The target was matrixin from Thomasclavelia, a member of a family of zinc-dependent proteases; the sequence used may represent a single domain. The binding site ran across a set of β-strands and their adjoining loops into a cleft lined by a histidine-bearing helix.

Target sequence: MKRNRKKFIILSVLAILLLNTKNLNAYTFWQTGVTNPRAVTVYNVFNTSGYLNSLNYYKKWTNTGIMFATFNNGLSSDVLVNISDIDNGTYGVTTYKSIGKFTIVYYKAFKNASSIVQQETVVHEFGHALGLGHTQTSNESKSVMRALGFNKKAYPLSDDINGIKAKYNF

Starting sequence of the 64-residue minibinder: MVKKVVDALEEFYAKNPGADTEALFDTVYANNPKFGATSDEKLEVLEELFKFIKEKLPGMVQEY

In silico complex, binder last:
Amino acid sequence: MKRNRKKFIILSVLAILLLNTKNLNAYTFWQTGVTNPRAVTVYNVFNTSGYLNSLNYYKKWTNTGIMFATFNNGLSSDVLVNISDIDNGTYGVTTYKSIGKFTIVYYKAFKNASSIVQQETVVHEFGHALGLGHTQTSNESKSVMRALGFNKKAYPLSDDINGIKAKYNF
Amino acid sequence: MVKKVVDALEEFYAKNPGADTEALFDTVYANNPKFGATSDEKLEVLEELFKFIKEKLPGMVQEY
Repeated sequence: MKRNRKKFIILSVLAILLLNTKNLNAYTFWQTGVTNPRAVTVYNVFNTSGYLNSLNYYKKWTNTGIMFATFNNGLSSDVLVNISDIDNGTYGVTTYKSIGKFTIVYYKAFKNASSIVQQETVVHEFGHALGLGHTQTSNESKSVMRALGFNKKAYPLSDDINGIKAKYNF
Repeated sequence: MVKKVVDALEEFYAKNPGADTEALFDTVYANNPKFGATSDEKLEVLEELFKFIKEKLPGMVQEY
């Protein structure tokens, strides 16, 4: 009985310490992300030609250590990008296709948005394809991965950089 | 084309209730007619697939 109480106290203290260290970072993980973070392939599939300036903002993720290939693999690329005229109140949706492969659709709200909002949406959705979830609300000003709203900063912020480094052991 | 895609997905899922997103994508492409149709028609097919994934596998979709 005395030995079991000591083990319980020690395990409880370790659990508290582990929980406290997790509160230093607000990023979350959603999916495994891409299989080769040093050669990510991106393919623009449908209706993208009028939006390339905003769509190219996915390349801002290079500030985290992510690297993009100079080629794509067509429909076999890691990230497929589409634009839709559907008006569903959502800026963008990222769908897990298979291990290391994702599909992004940007909707009518995106098409009608200002350039800075388009660009932040692009960076946000690509964060999902890289395996990040939404950041905790306490850290929204330090992350492009906020669940709602915009910082009007269309690039990975400090929380996003930390999340990518943790995800890929950079 | 949309009704055919929805019917194919429902039939496949009824036979394979543990199907993952890769299997659902393959179902659409295996039953899709030739992509000689417009980009808008092809996107409508993908939208039905995404709605189906959102309904059956909501953890595989992130919205913003």

The binder's second helix lay against target residues Y96 to S98, and its third helix stretched from target F46 across the strands. A loop and a short C-terminal strand then followed the target's backbone from Y96 to Y91. All structures and all changes in binding described here were computed, not measured.

In trial 1, the mutation Y64→I was computed to be strongly unfavorable. At the end of the binder's strand, the tyrosine had paired its backbone with target Y91 and G92, nestled among T121, H124, A147, L148 and F150, and hydrogen-bonded to the backbone of G149. With isoleucine, the binder could not be placed reliably. A short, branched side chain without a polar tip probably could neither fill this pocket nor reach its backbone groups.

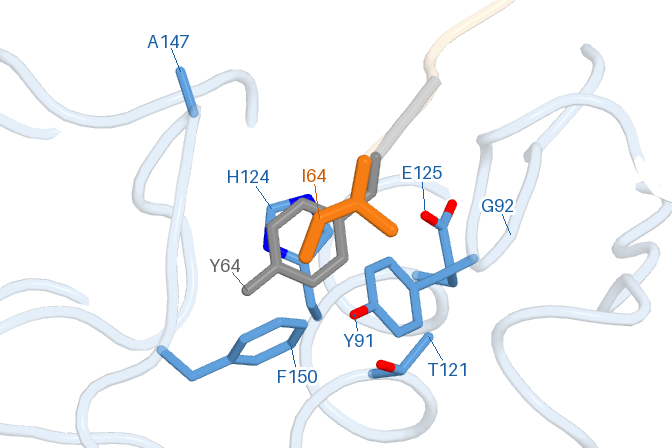
Binder Y64→I near target Y91, T121, H124 and F150, with the old side chain in gray, the new one in orange and target residues in blue. Throughout, dashed lines are the polar contacts of just the one model drawn; only those that persist from model to model count as bonds in the text.

Trial 2 tested M60→V, which was also computed to be strongly unfavorable. The methionine, in the loop before the binder's strand, had rested against target Y96 and shared a backbone hydrogen bond with it. The valine variant had no dependable bound arrangement. Valine branches at the β-carbon, next to the main chain, and may have disfavored the shape that this loop needed.

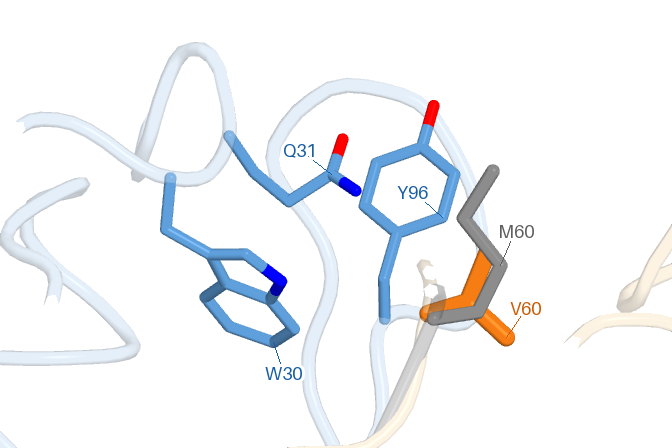
Binder M60→V beside target W30, Q31 and Y96.

For E63→Q in trial 3, the computed effect was neutral. The glutamate in the binder's strand had touched target V93; glutamine kept that contact and added a hydrogen bond to target T90. An extra hydrogen bond need not bring a net gain, since both partners must give up bonds to water. The starting design remained the running best.

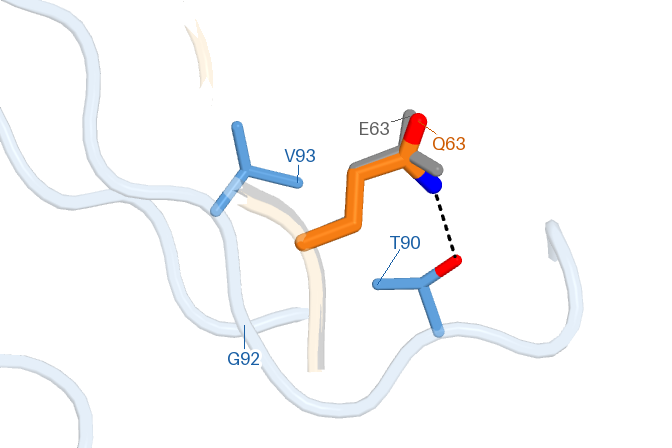
Binder E63→Q with target T90, G92 and V93.

Trial 4 introduced K42→I in the third helix, with a strongly unfavorable computed result. The lysine had lain against target F46, as its flexible run of methylene groups allows. Although isoleucine is more hydrophobic, the variant could not be positioned with confidence. Reach, shape or charge may have mattered, but there were no trustworthy new contacts to distinguish among them.

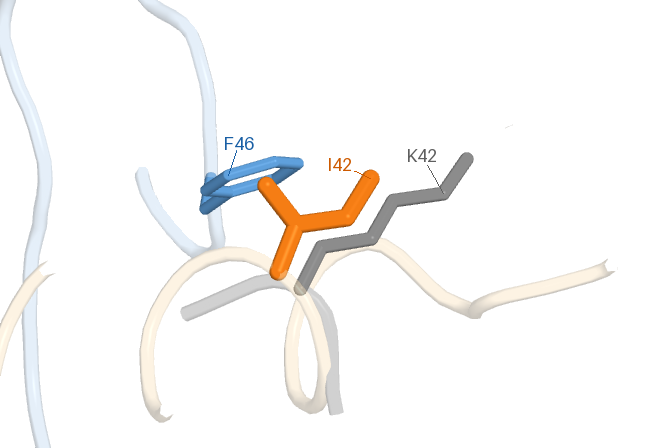
Binder K42→I next to target F46, with the variant laid onto the earlier design's pose.

The mutation in trial 5, S39→W, was computed to make little difference. One helical turn before binder K42, the serine had also touched target F46. Tryptophan did the same, while binder L43 lost its contact with target N82. A large aromatic ring beside F46 thus offered no evident advantage.

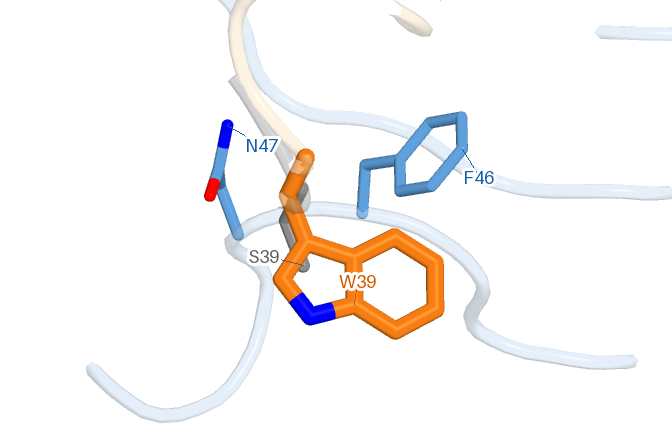
Binder S39→W alongside target F46 and N47.

In trial 6, Y64→L was computed to be unfavorable. Leucine preserved the backbone pairing with target Y91 and G92 and made contact with Y91, T121, H124 and F150, and the backbone of binder E63 gained a hydrogen bond to target H134. However, the tyrosine's contacts with target A147 and L148 and its bond to G149 were gone. Leucine fared better than isoleucine, but hydrophobic contact alone apparently could not replace the tyrosine.

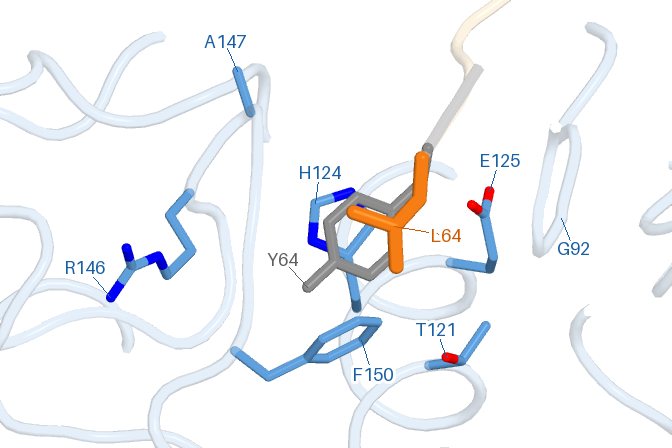
Binder Y64→L among target T121, H124, A147 and F150.

Trial 7, Y64→K, was computed to be neutral. Lysine kept the backbone pairing, lay against target H124 and F150, and hydrogen-bonded to the backbones of target R146 and G149. The bond from binder E63 to target H134 appeared again. Tyrosine and lysine both reached G149, whereas leucine did not, which suggests that the pocket favored a long side chain ending in a hydrogen-bond donor, aromatic or otherwise. The running best retained Y64.

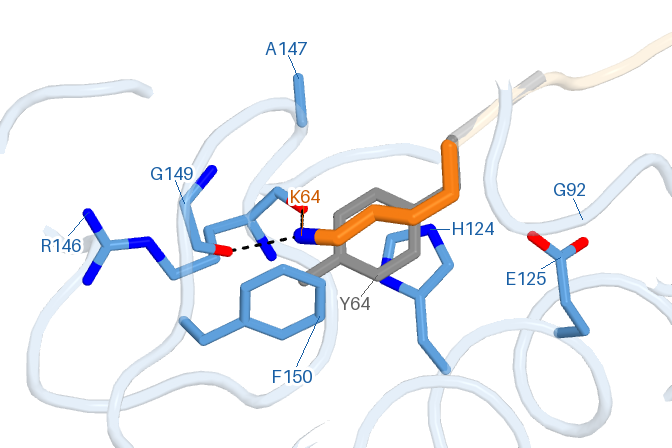
Binder Y64→K with target H124, R146, G149 and F150.

In trial 8, E47→V was computed to be favorable. The glutamate, midway along the third helix, had contacted target I86 and Y107 and hydrogen-bonded to the latter. Valine kept only the I86 contact in this model. A small nonpolar group probably suited that hydrophobic neighbor better than a carboxylate, which is costly to withdraw from water. The mutation was carried forward into the running best.

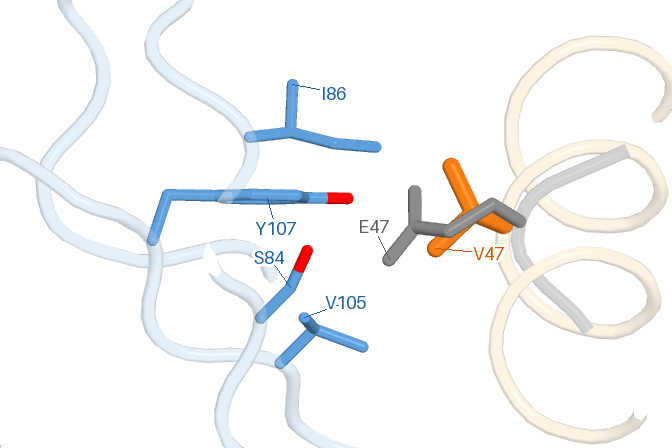
Binder E47→V facing target S84, I86, V105 and Y107.

Trial 9 added S39→R to that design, and computed binding was essentially unchanged. Arginine touched target F46, as serine had, and its charged group found no new partner on the target. The mutation was not kept.

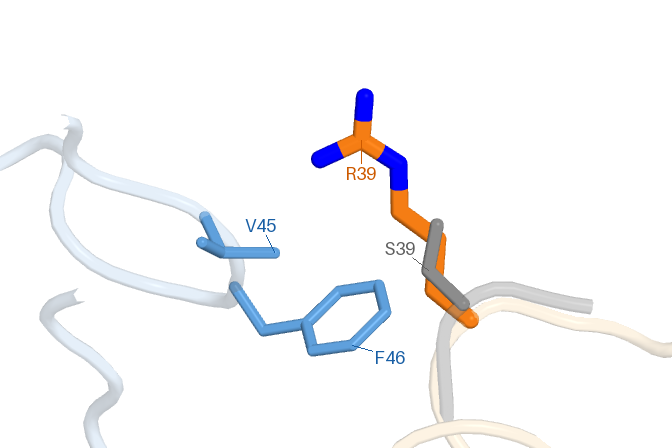
Binder S39→R near target V45 and F46.

With Y29→D in trial 10, the computed change was favorable. The tyrosine, in the second helix, had only grazed target K97, and aspartate made no persistent contact with the target. Elsewhere, binder F25 gained contact with target T95, binder L46 shifted from target F46 to T103, and the backbone of binder G59 gained a hydrogen bond to target Q31. The benefit may have come from a small resettling of the binder or from longer-range attraction to K97; the contacts did not establish a cause. D29 joined V47 in the running best.

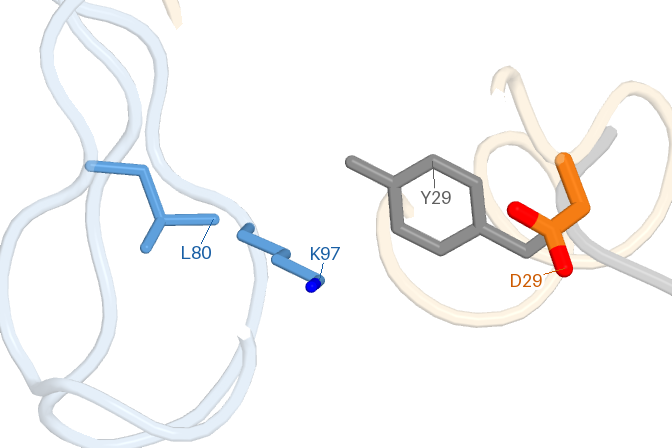
Binder Y29→D with target L80 and K97.

Trial 11 tested F50→I, which was computed to be strongly favorable. From the third helix, phenylalanine had pressed against target T95, T103 and V105. Isoleucine kept V105 and met V93 in place of the two threonines. Binder E63 also gained contact with target T90, while binder L43 lost target N82 and S84. The smaller aliphatic side chain plausibly fitted the two valines better and let the helix sit more comfortably on the strands. The running best now carried Y29→D + E47→V + F50→I.

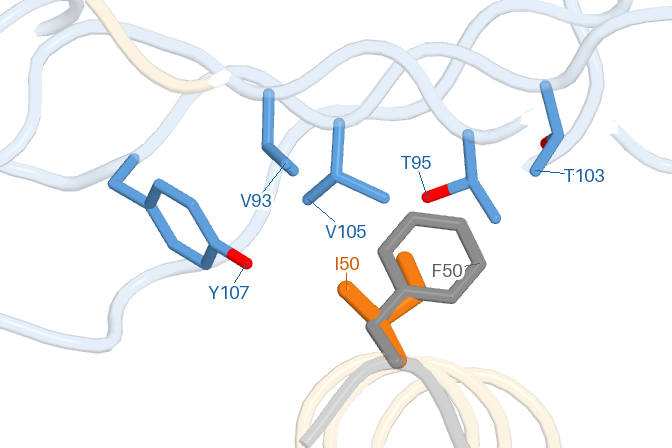
Binder F50→I over target V93, T95, T103 and V105.

The computed effect of F25→E in trial 12 was unfavorable. The phenylalanine in the second helix had covered target T95 and K97. Glutamate still touched K97 and formed a salt bridge with it, but no longer reached T95. Binder T21 lost its packing against K97, and binder E22 its backbone hydrogen bond to that residue, although binder L43 regained target S84. The charge pair apparently did not repay the loss of the ring and the neighboring contacts, so F25 stayed.

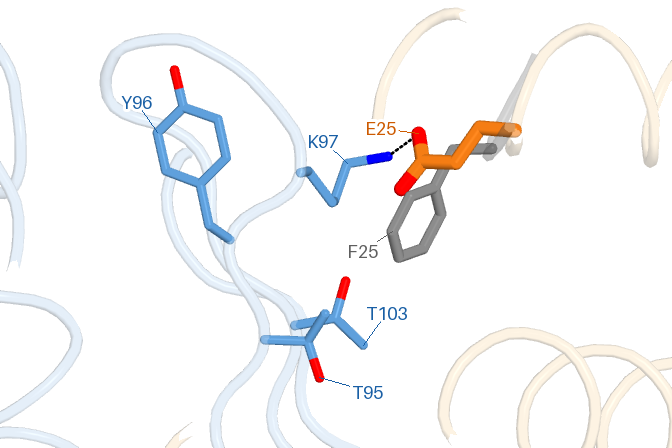
Binder F25→E beside target T95, Y96, K97 and T103.

In trial 13, L43→F was computed to be unfavorable. Leucine in the third helix had touched only target F46, whereas phenylalanine also reached N82, I83 and S84. At the same time, binder L46 lost target N82 and V105, and binder V47 lost a contact it had by then made with target Y107. The larger ring seemed to gain its contacts at its neighbors' expense, perhaps by propping the helix away from the strands.

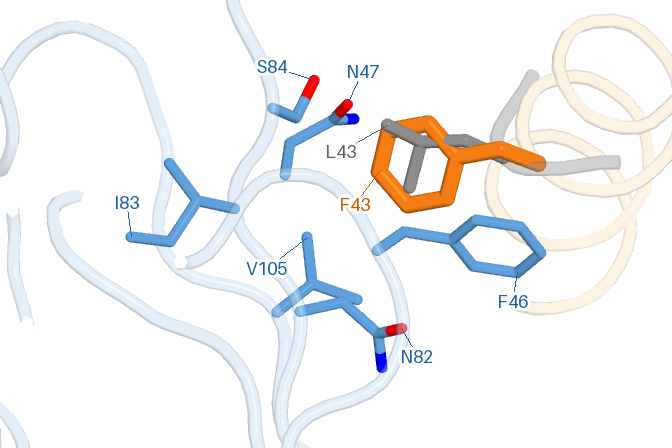
Binder L43→F near target F46, N82, I83 and S84.

Trial 14, S39→A, was computed to be neutral, and the serine was retained. Alanine preserved the contact with target F46. Because tryptophan, arginine and alanine each performed about as well as serine, this binder position appeared to depend little on side-chain size or charge.

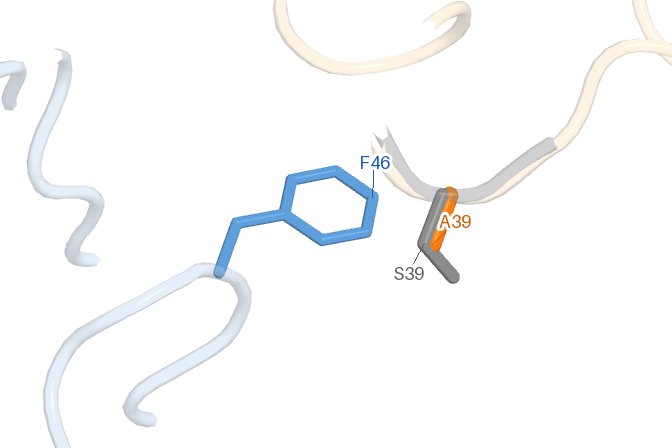
Binder S39→A next to target F46.

For M60→K in trial 15, the computed outcome was unfavorable. Lysine kept both the backbone hydrogen bond and the packing with target Y96. Elsewhere, binder L43 gained target N82 and binder V47 lost target Y107. Lysine is unbranched like methionine, which may have preserved the loop's shape, but its charged end was probably less suited to this spot than a nonpolar thioether.

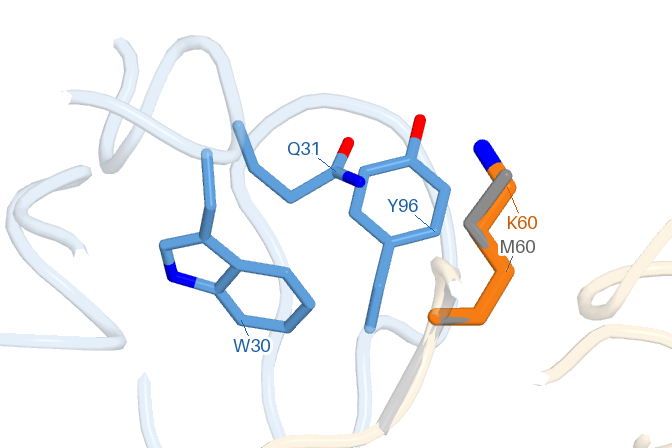
Binder M60→K with target W30, Q31 and Y96.

Trial 16 introduced M60→I, which was computed to be strongly unfavorable. Isoleucine likewise kept both interactions with target Y96, and binder V61 gained contacts with target V93 and T95, so the contacts did not explain the result. Comparison across variants offered a clue: β-branched valine and isoleucine both carried large predicted penalties, and unbranched lysine a smaller one. Branching close to the backbone may have strained this loop.

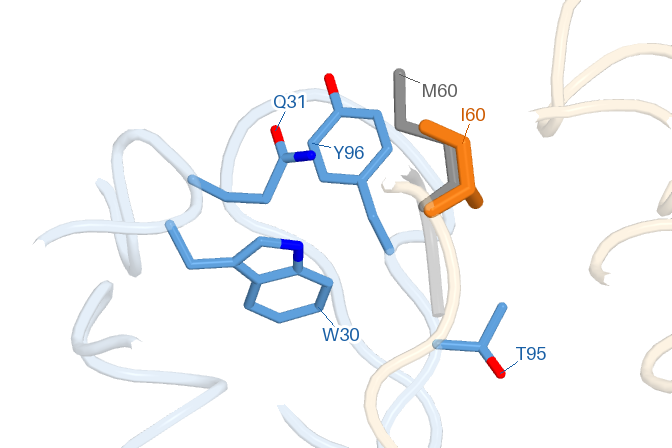
Binder M60→I beside target W30, Q31, T95 and Y96.

The best design overall was that of trial 11, Y29→D + E47→V + F50→I. Relative to the start, this combination was computed to be strongly favorable, and its interface was predicted with confidence.

Final sequence: MVKKVVDALEEFYAKNPGADTEALFDTVDANNPKFGATSDEKLEVLVELIKFIKEKLPGMVQEY

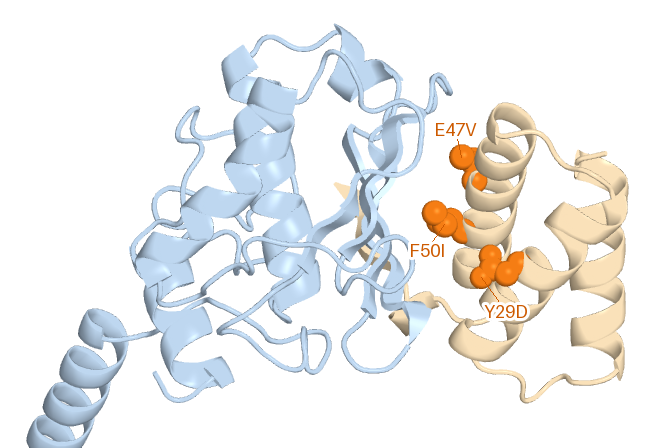
The whole final complex, with the target in pale blue, the binder in pale orange and the side chains that differ from the start as orange spheres.

Taken together, the predictions favored compact aliphatic side chains where the binder's third helix crossed the target's strands: V47 against target I86 and Y107, and I50 against target V93 and V105. In the second helix, they favored the ring of F25 over target T95 and K97, with aspartate preferred to tyrosine at position 29, outside the direct interface. Toward the binder's C-terminus, they favored unbranched, nonpolar M60 beside target Y96, and a long hydrogen-bond donor, tyrosine or lysine, at position 64 to reach the backbone of target G149. Around target F46, binder K42 and L43 were best retained, while position 39 tolerated every residue tried. The changes to avoid in the binder, by these predictions, were β-branched residues at 42, 60 and 64, leucine at 64, lysine at 60, glutamate at 25 and a bulky ring at 43.